One arginine, set on a helix in the middle of the site, stood out from the start: three acidic side chains of the binder crowded around it. The target was Mini-ribonuclease 3 from Bacillota, a bacterial enzyme that helps mature ribosomal RNA. The binder was a nanobody. Both are numbered sequentially along the chains shown.

Target sequence: MFNNLNNFPSRPRLLSPSSLAYIGDSVFEVFIRTFLLEKGGKPNRLHQEAIKYVNATAQANLLEELRPELTKEEAVIVRRGRNTKTNSPSNVDQATYQYSTAFEALIGYLYLAGEEERLLELFAKIKELLHADRD

Starting nanobody: EVKLVESGGGLVQPGGSLRLSCAASGSLEGFDLVGWYRQTPGKQRDLVADILSSGEPAYGDSVKGRFTISRDNTKNTVYLQMNSLKPEDTAVYYCYGDHRDDKEYWGQGTQVTVSS

The structures were models, and the effect of every mutation was computed from the predicted interface; nothing was measured at the bench.

The central arginine was the target's Arg79. In the starting model, the binder's Asp32 (CDR1) and Asp98 (CDR3) formed salt bridges with it, and Asp102 (CDR3) packed against it while pairing with the target's Arg82. Asp50 (CDR2) paired with the target's Arg13 and Arg80. Among these charges lay greasier contacts: the binder's Leu33 on the target's Val76, its Leu47 and Ala58 on Leu14, and its Leu52 across Arg13 and Glu73.

### Step 1: Leu33Ala + Tyr59Trp

Scoring Leu33Ala + Tyr59Trp suggested much better binding to the target, so both mutations entered the parent sequence. In CDR1, Ala33 still packed on the target's Val76, as Leu33 had. In CDR2, Trp59 only grazed Arg11 and Leu14, much like the tyrosine before it. Elsewhere, Asp50 gained packing on Arg13, Asp98 moved its salt bridge from Arg79 to Arg80, and Glu56 lost a backbone hydrogen bond to Arg13. The smaller Ala33 may have let the loops settle differently, but the two mutations were not separated.

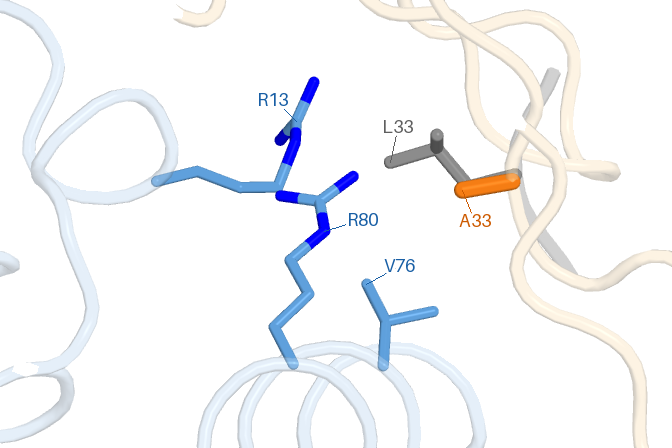
Close-up of Leu33Ala, with the old side chain in gray, the new one in orange and the target's Arg13, Val76 and Arg80 in blue. These views use one predicted model apiece and draw its polar contacts as dashes; only those that persist from model to model count as bonds in the text.

### Step 2: Tyr96Glu + Glu104Pro

Relative to the parent sequence, Tyr96Glu + Glu104Pro seemed to favor complex formation with the target, by prediction, and both mutations were carried forward. Both positions lie in CDR3. Tyr96 had made only slight contact with the target's Arg80, and Glu96 held no lasting contact. Pro104 packed on Asn83 just as Glu104 had. Asp98 returned its salt bridge from Arg80 to Arg79. These contacts do not clearly explain the gain.

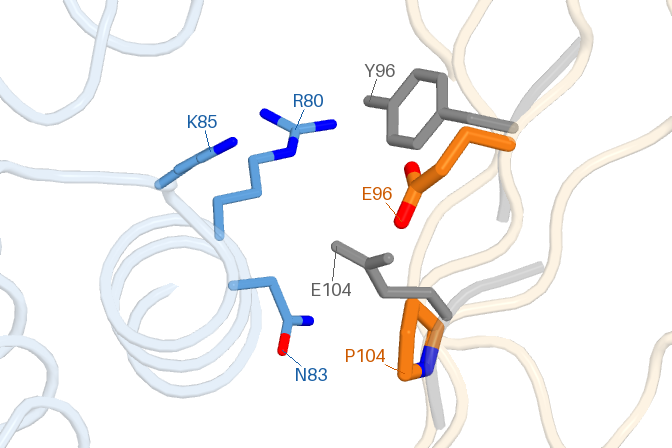
Close-up of Tyr96Glu and Glu104Pro, with the target's Arg80, Asn83 and Lys85.

### Step 3: Leu52Glu + Trp59Phe

With Leu52Glu + Trp59Phe included, the binder was predicted to underperform the parent sequence, which stayed as it was. In CDR2, Leu52 had packed on the target's Arg13 and Glu73. Glu52 kept Arg13 and added a salt bridge to it, but also brought a negative charge close to Glu73. Phe59 gained a backbone hydrogen bond to Arg11, while Asp98 switched its salt bridge from Arg79 to Arg80. Repulsion between Glu52 and Glu73 probably offset some of the new attraction.

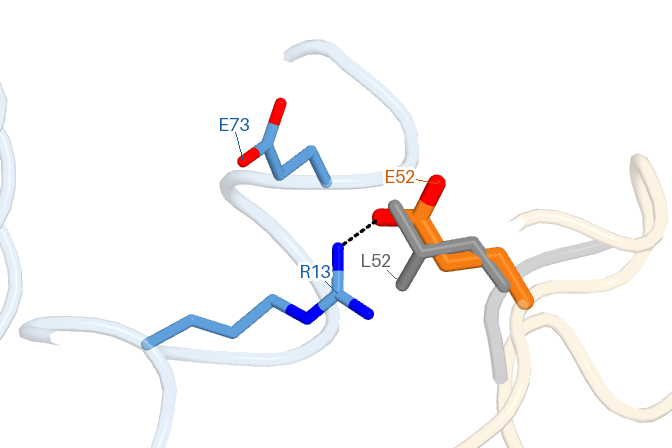
Close-up of Leu52Glu, with the target's Arg13 and Glu73.

### Step 4: Leu52Val + Ser53Asp

For the Leu52Val + Ser53Asp variant, binding was expected to be weaker than the parent sequence's, and neither mutation was kept. Val52 still packed on the target's Arg13 but lost Glu73. Next to it in CDR2, Ser53 had only brushed Lys72, whereas Asp53 formed a salt bridge with it. Glu56 also regained a backbone hydrogen bond to Arg13. Valine's smaller side chain may have cost more contact than the new charge pair returned.

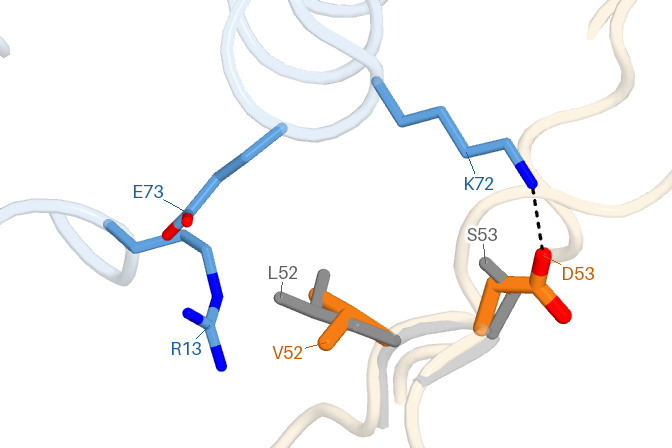
Close-up of Leu52Val and Ser53Asp, with the target's Arg13, Lys72 and Glu73.

### Step 5: Asp32Pro + Leu52Ile

The binder with Asp32Pro + Leu52Ile was predicted to bind the target far less avidly than the parent sequence, which was retained. Asp32 had packed on the target's Lys72 and formed a salt bridge with Arg79; Leu52 had covered Arg13 and Glu73. The variant's model was too uncertain to assign new contacts. Proline has no charge to offer Arg79, a likely part of the loss, though the share due to Leu52Ile is unknown.

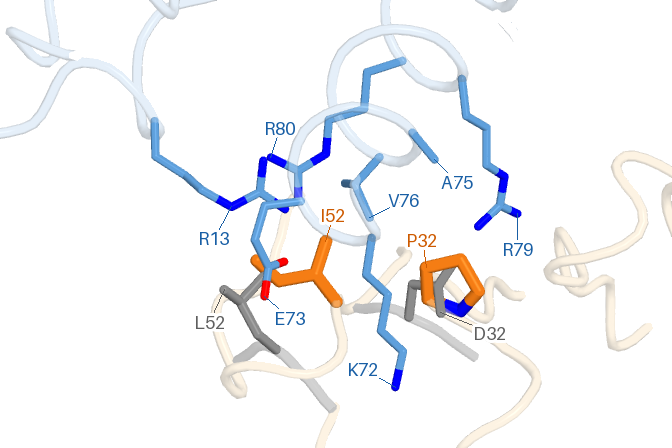
Close-up of Asp32Pro and Leu52Ile, with the target's Arg13, Lys72, Glu73, Ala75, Val76, Arg79 and Arg80.

### Step 6: Leu52Ala + Pro104Ile

Scoring Leu52Ala + Pro104Ile suggested poorer binding to the target, and the parent sequence was unchanged. Ala52 made only faint contact with the target's Arg13 and none with Glu73. Ile104, in CDR3, did the reverse: it kept Asn83 and added packing on Arg79 and Arg80. Asp98 exchanged its salt bridge with Arg79 for one with Arg80, and Asp102 lost its packing on Arg82. The short alanine probably left part of the CDR2 contact unfilled.

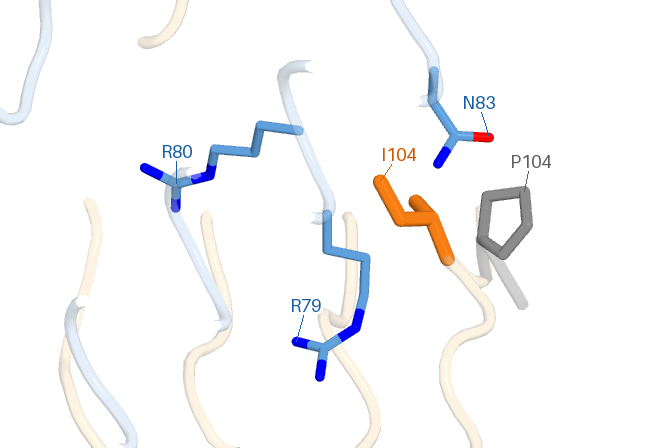
Close-up of Pro104Ile, with the target's Arg79, Arg80 and Asn83.

### Step 7: Asp98Gln + Asp102Tyr

Relative to the parent sequence, Asp98Gln + Asp102Tyr seemed to disfavor complex formation with the target, by prediction, and was set aside. Gln98 replaced a salt bridge to the target's Arg79 with a hydrogen bond. Asp102 had formed salt bridges with Arg67, Arg79 and Arg82, plus a backbone hydrogen bond to Arg82; Tyr102 kept no lasting contact. Removing two negative charges from an arginine-rich surface is a plausible cause.

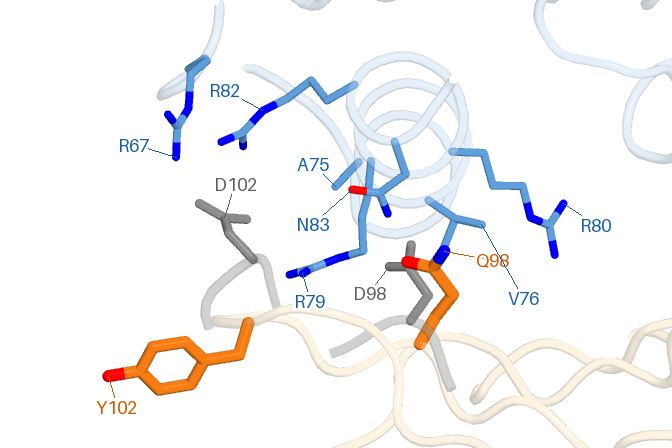
Close-up of Asp98Gln and Asp102Tyr, with the target's Arg67, Ala75, Val76, Arg79, Arg80, Arg82 and Asn83.

### Step 8: Val34Met + Arg100Glu

With Val34Met + Arg100Glu included, the binder was predicted to track the parent sequence closely, so the parent sequence stood. Position 34, in CDR1, made no lasting contact with the target before or after. In CDR3, Arg100 had sat near the target's Lys72, positive beside positive; Glu100 instead lightly touched Arg79. Pro104 lost its packing on Asn83. Relief from the like charge may have balanced that loss.

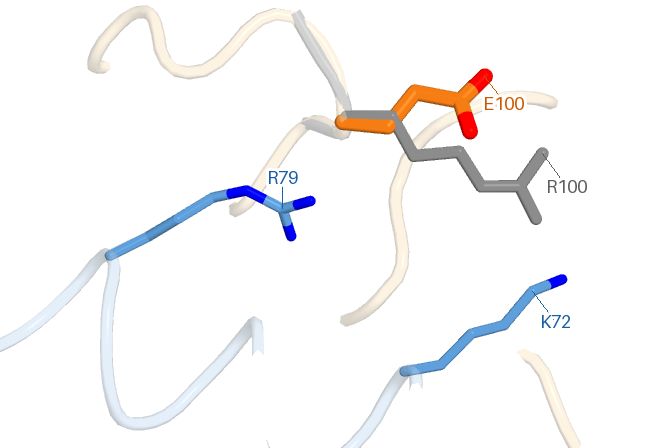
Close-up of Arg100Glu, with the target's Lys72 and Arg79.

### Step 9: Arg100Pro + Asp102Ser

For the Arg100Pro + Asp102Ser variant, binding was expected to be on par with the parent sequence's, and neither mutation was adopted. Pro100 left the neighborhood of the target's Lys72 and just met Arg79. Ser102 lost every contact Asp102 had made with Arg67, Arg79 and Arg82, and His99 lost its backbone hydrogen bond to Arg79. Removing Arg100's unfavorable charge may have compensated, but the pair cannot show this.

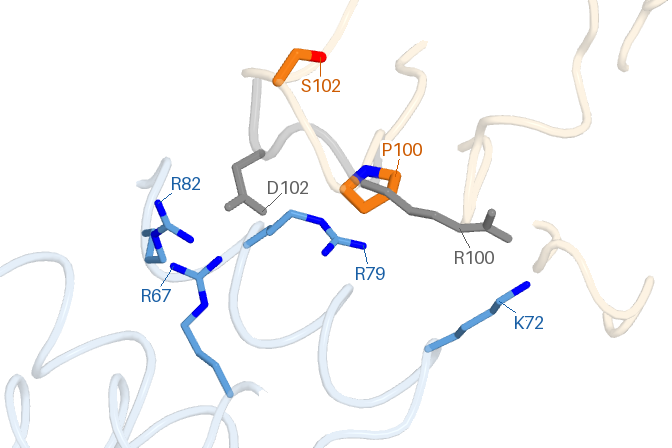
Close-up of Arg100Pro and Asp102Ser, with the target's Arg67, Lys72, Arg79 and Arg82.

### Step 10: Asp50Glu + Asp102Glu

The binder with Asp50Glu + Asp102Glu was predicted to bind the target less avidly than the parent sequence, which was kept. Glu50 preserved the salt bridges to the target's Arg13 and Arg80 and the packing on Leu14. Glu102 preserved its three salt bridges and added packing on Arg79, but lost the backbone hydrogen bond to Arg82. Leu52, itself unchanged, lost its packing on Arg13 and Glu73. The longer acids kept the charge but may have disturbed the fit.

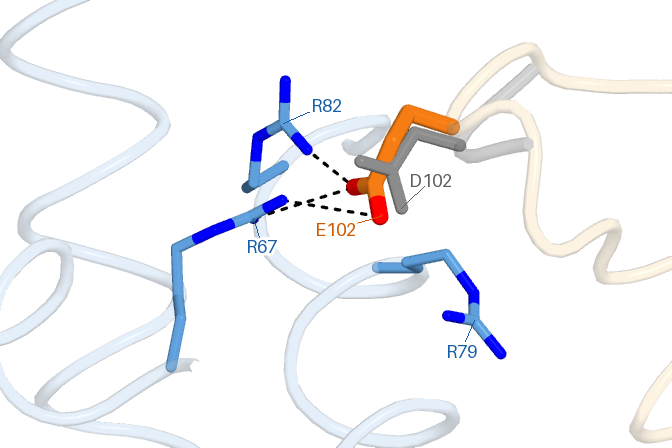
Close-up of Asp102Glu, with the target's Arg67, Arg79 and Arg82.

### Step 11: Ser53Pro + Arg100Tyr

Scoring Ser53Pro + Arg100Tyr suggested much poorer binding to the target, and the parent sequence stayed in place. Pro53 lost the slight touch Ser53 had made with the target's Lys72. Tyr100 moved away from Lys72 and only skimmed Arg79. Asp98 lost both its packing on Arg79 and its salt bridge there, pairing with Arg80 instead. The bulk of Tyr100 may have contributed, but the contacts do not account for so large a drop.

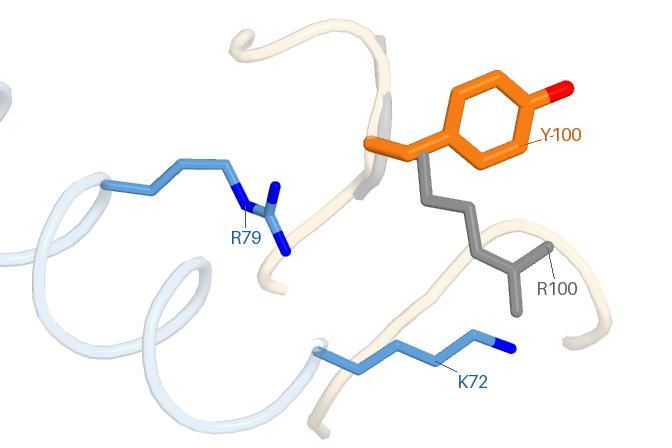
Close-up of Arg100Tyr, with the target's Lys72 and Arg79.

### Step 12: Glu56Trp + Asp98Phe

Relative to the parent sequence, Glu56Trp + Asp98Phe seemed to strongly disfavor complex formation with the target, by prediction, and was dropped. Glu56 had sat near the target's Glu73, an unfavorable pairing of like charges. Asp98 had packed on Val76 and Arg79 and formed a salt bridge with Arg79. No reliable arrangement emerged for the variant. Phenylalanine cannot supply the lost negative charge, which probably mattered.

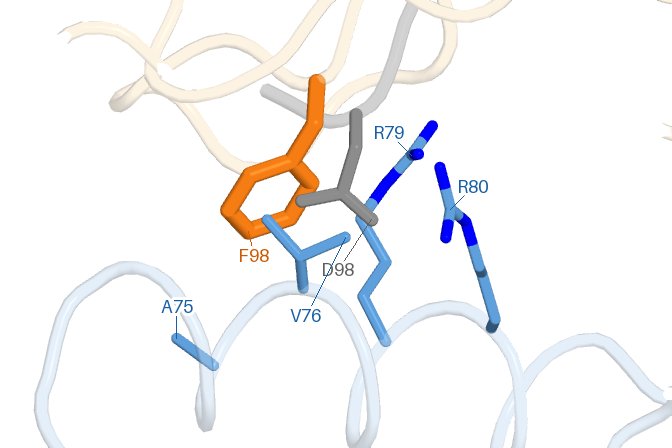
Close-up of Asp98Phe, with the target's Ala75, Val76, Arg79 and Arg80.

### Step 13: Leu52Ser + Asp102Leu

With Leu52Ser + Asp102Leu included, the binder was predicted to fall far behind the parent sequence, which was left alone. The mutations put a small polar residue where Leu52 had packed on the target's Arg13 and Glu73, and a greasy one where Asp102 had paired with Arg67, Arg79 and Arg82. The model could not place this variant with confidence. Mismatched polarity at both sites is a reasonable inference.

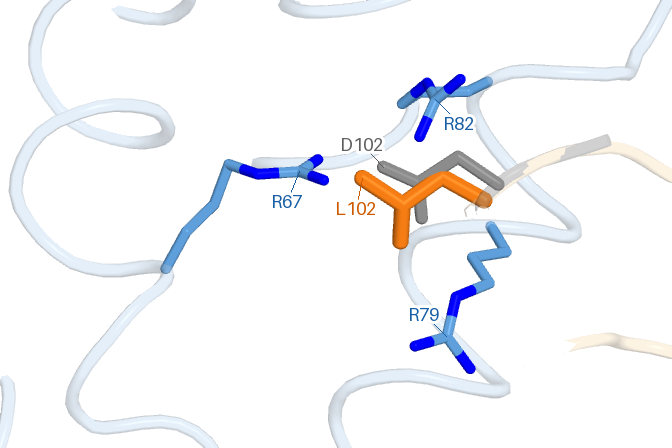
Close-up of Asp102Leu, laid onto the earlier design's pose, with the target's Arg67, Arg79 and Arg82.

### Step 14: His99Tyr + Arg100Glu

For the His99Tyr + Arg100Glu variant, binding was expected to be weaker than the parent sequence's, and it went no further. Tyr99 kept the backbone hydrogen bond that His99 had made to the target's Arg79. Glu100 again left Lys72 and made light contact with Arg79. Arg100Glu had been neutral alongside Val34Met, so the larger Tyr99 is a suspect, although the contacts show no clear fault.

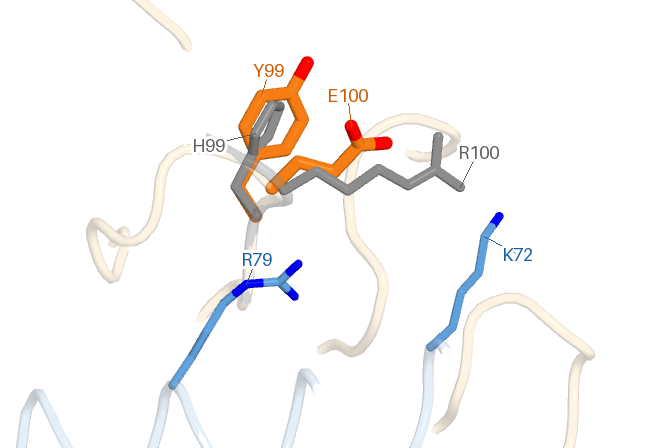
Close-up of His99Tyr and Arg100Glu, with the target's Lys72 and Arg79.

### Step 15: Ser53Thr + Asp98Tyr

The binder with Ser53Thr + Asp98Tyr was predicted to bind the target far less avidly than the parent sequence, which remained the reference. Thr53 lost the light touch on the target's Lys72. Tyr98 still packed on Val76, but turned from Arg79 to Arg80, with packing and a hydrogen bond. Losing the charged partner for Arg79 probably outweighed these contacts.

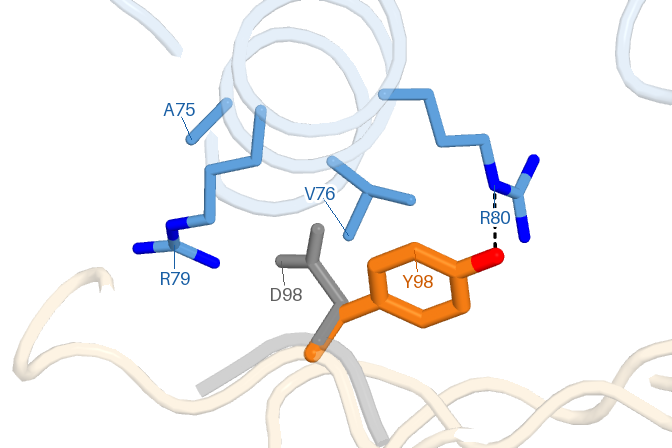
Close-up of Asp98Tyr, with the target's Ala75, Val76, Arg79 and Arg80.

### Step 16: Asp32Tyr + Leu52Ala

Scoring Asp32Tyr + Leu52Ala suggested much poorer binding to the target, and the parent sequence was not altered. The parent's Asp32 packed on the target's Lys72 and held a salt bridge to Arg79, while Leu52 packed on Arg13 and Glu73. The variant's predicted placement was too unsure to read contacts from. Tyrosine lacks the negative charge that suited Arg79, a likely contributor.

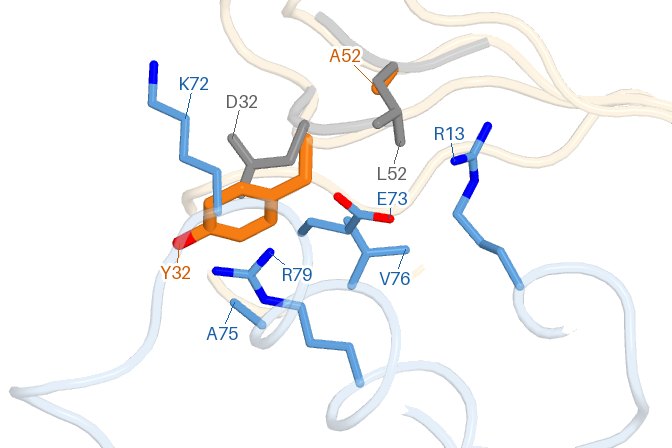
Close-up of Asp32Tyr and Leu52Ala, laid onto the earlier design's pose, with the target's Arg13, Lys72, Glu73, Ala75, Val76 and Arg79.

### Step 17: Ser53Gly + Ala58Ile

Relative to the parent sequence, Ser53Gly + Ala58Ile seemed to disfavor complex formation with the target, by prediction, and was not carried on. Gly53 lost the faint contact with the target's Lys72. Ile58 kept Leu14 and added packing on Arg11 and Arg13. Trp59 gained a backbone hydrogen bond to Arg11, and Glu96 a salt bridge to Arg80, but Leu52 lost its packing on Glu73. The bulkier Ile58 may have shifted CDR2 away from its better fit.

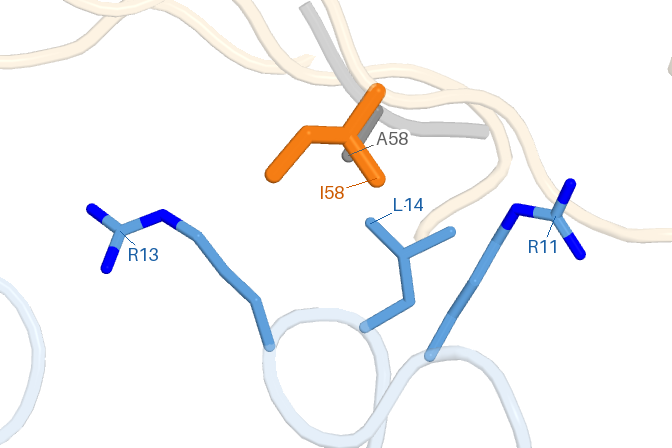
Close-up of Ala58Ile, with the target's Arg11, Arg13 and Leu14.

### The best design

The best design carried Leu33Ala, Tyr59Trp, Tyr96Glu and Glu104Pro. It was predicted to bind much better than the starting nanobody, with moderate confidence in its modelled interface.

Final nanobody: EVKLVESGGGLVQPGGSLRLSCAASGSLEGFDAVGWYRQTPGKQRDLVADILSSGEPAWGDSVKGRFTISRDNTKNTVYLQMNSLKPEDTAVYYCEGDHRDDKPYWGQGTQVTVSS

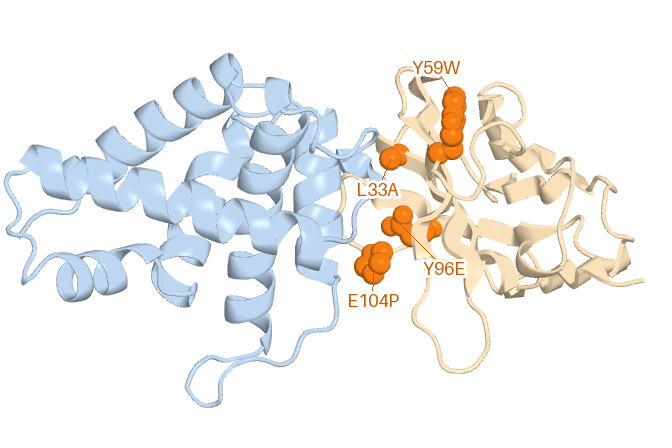
The whole final complex, with the target in pale blue, the binder in pale orange and the side chains that differ from the start as orange spheres.

### What this target wants from a binder

The predictions favored a binder that meets the target's arginines with well-placed acids. Asp98 was the clearest case: glutamine, phenylalanine and tyrosine all did worse there, though always with a second mutation. Asp32 also looked valuable opposite Arg79, but both of its replacements came with changes at Leu52. Asp50 paired with Arg13 and Arg80, and was tested only as glutamate, alongside Asp102Glu.

Asp102 was less clear-cut. Tyrosine, glutamate and leucine accompanied losses, yet serine was neutral beside Arg100Pro. Aspartate remains the favored choice, not a proven requirement.

Between the charges, position 52 favored leucine over every acidic, polar, smaller or branched replacement tried, always in pairs. Small residues suited positions 33 and 58: alanine at 33 came with a gain, and isoleucine at 58 with a loss. Ser53 was best left alone, even when a replacement gained a salt bridge to Lys72.

Arg100 sat awkwardly near Lys72, but replacing it never brought a predicted gain, and tyrosine accompanied a large loss. The computed lesson is to keep the acids facing the arginines, keep Leu52 between Arg13 and Glu73, and avoid trading either for extra contacts elsewhere.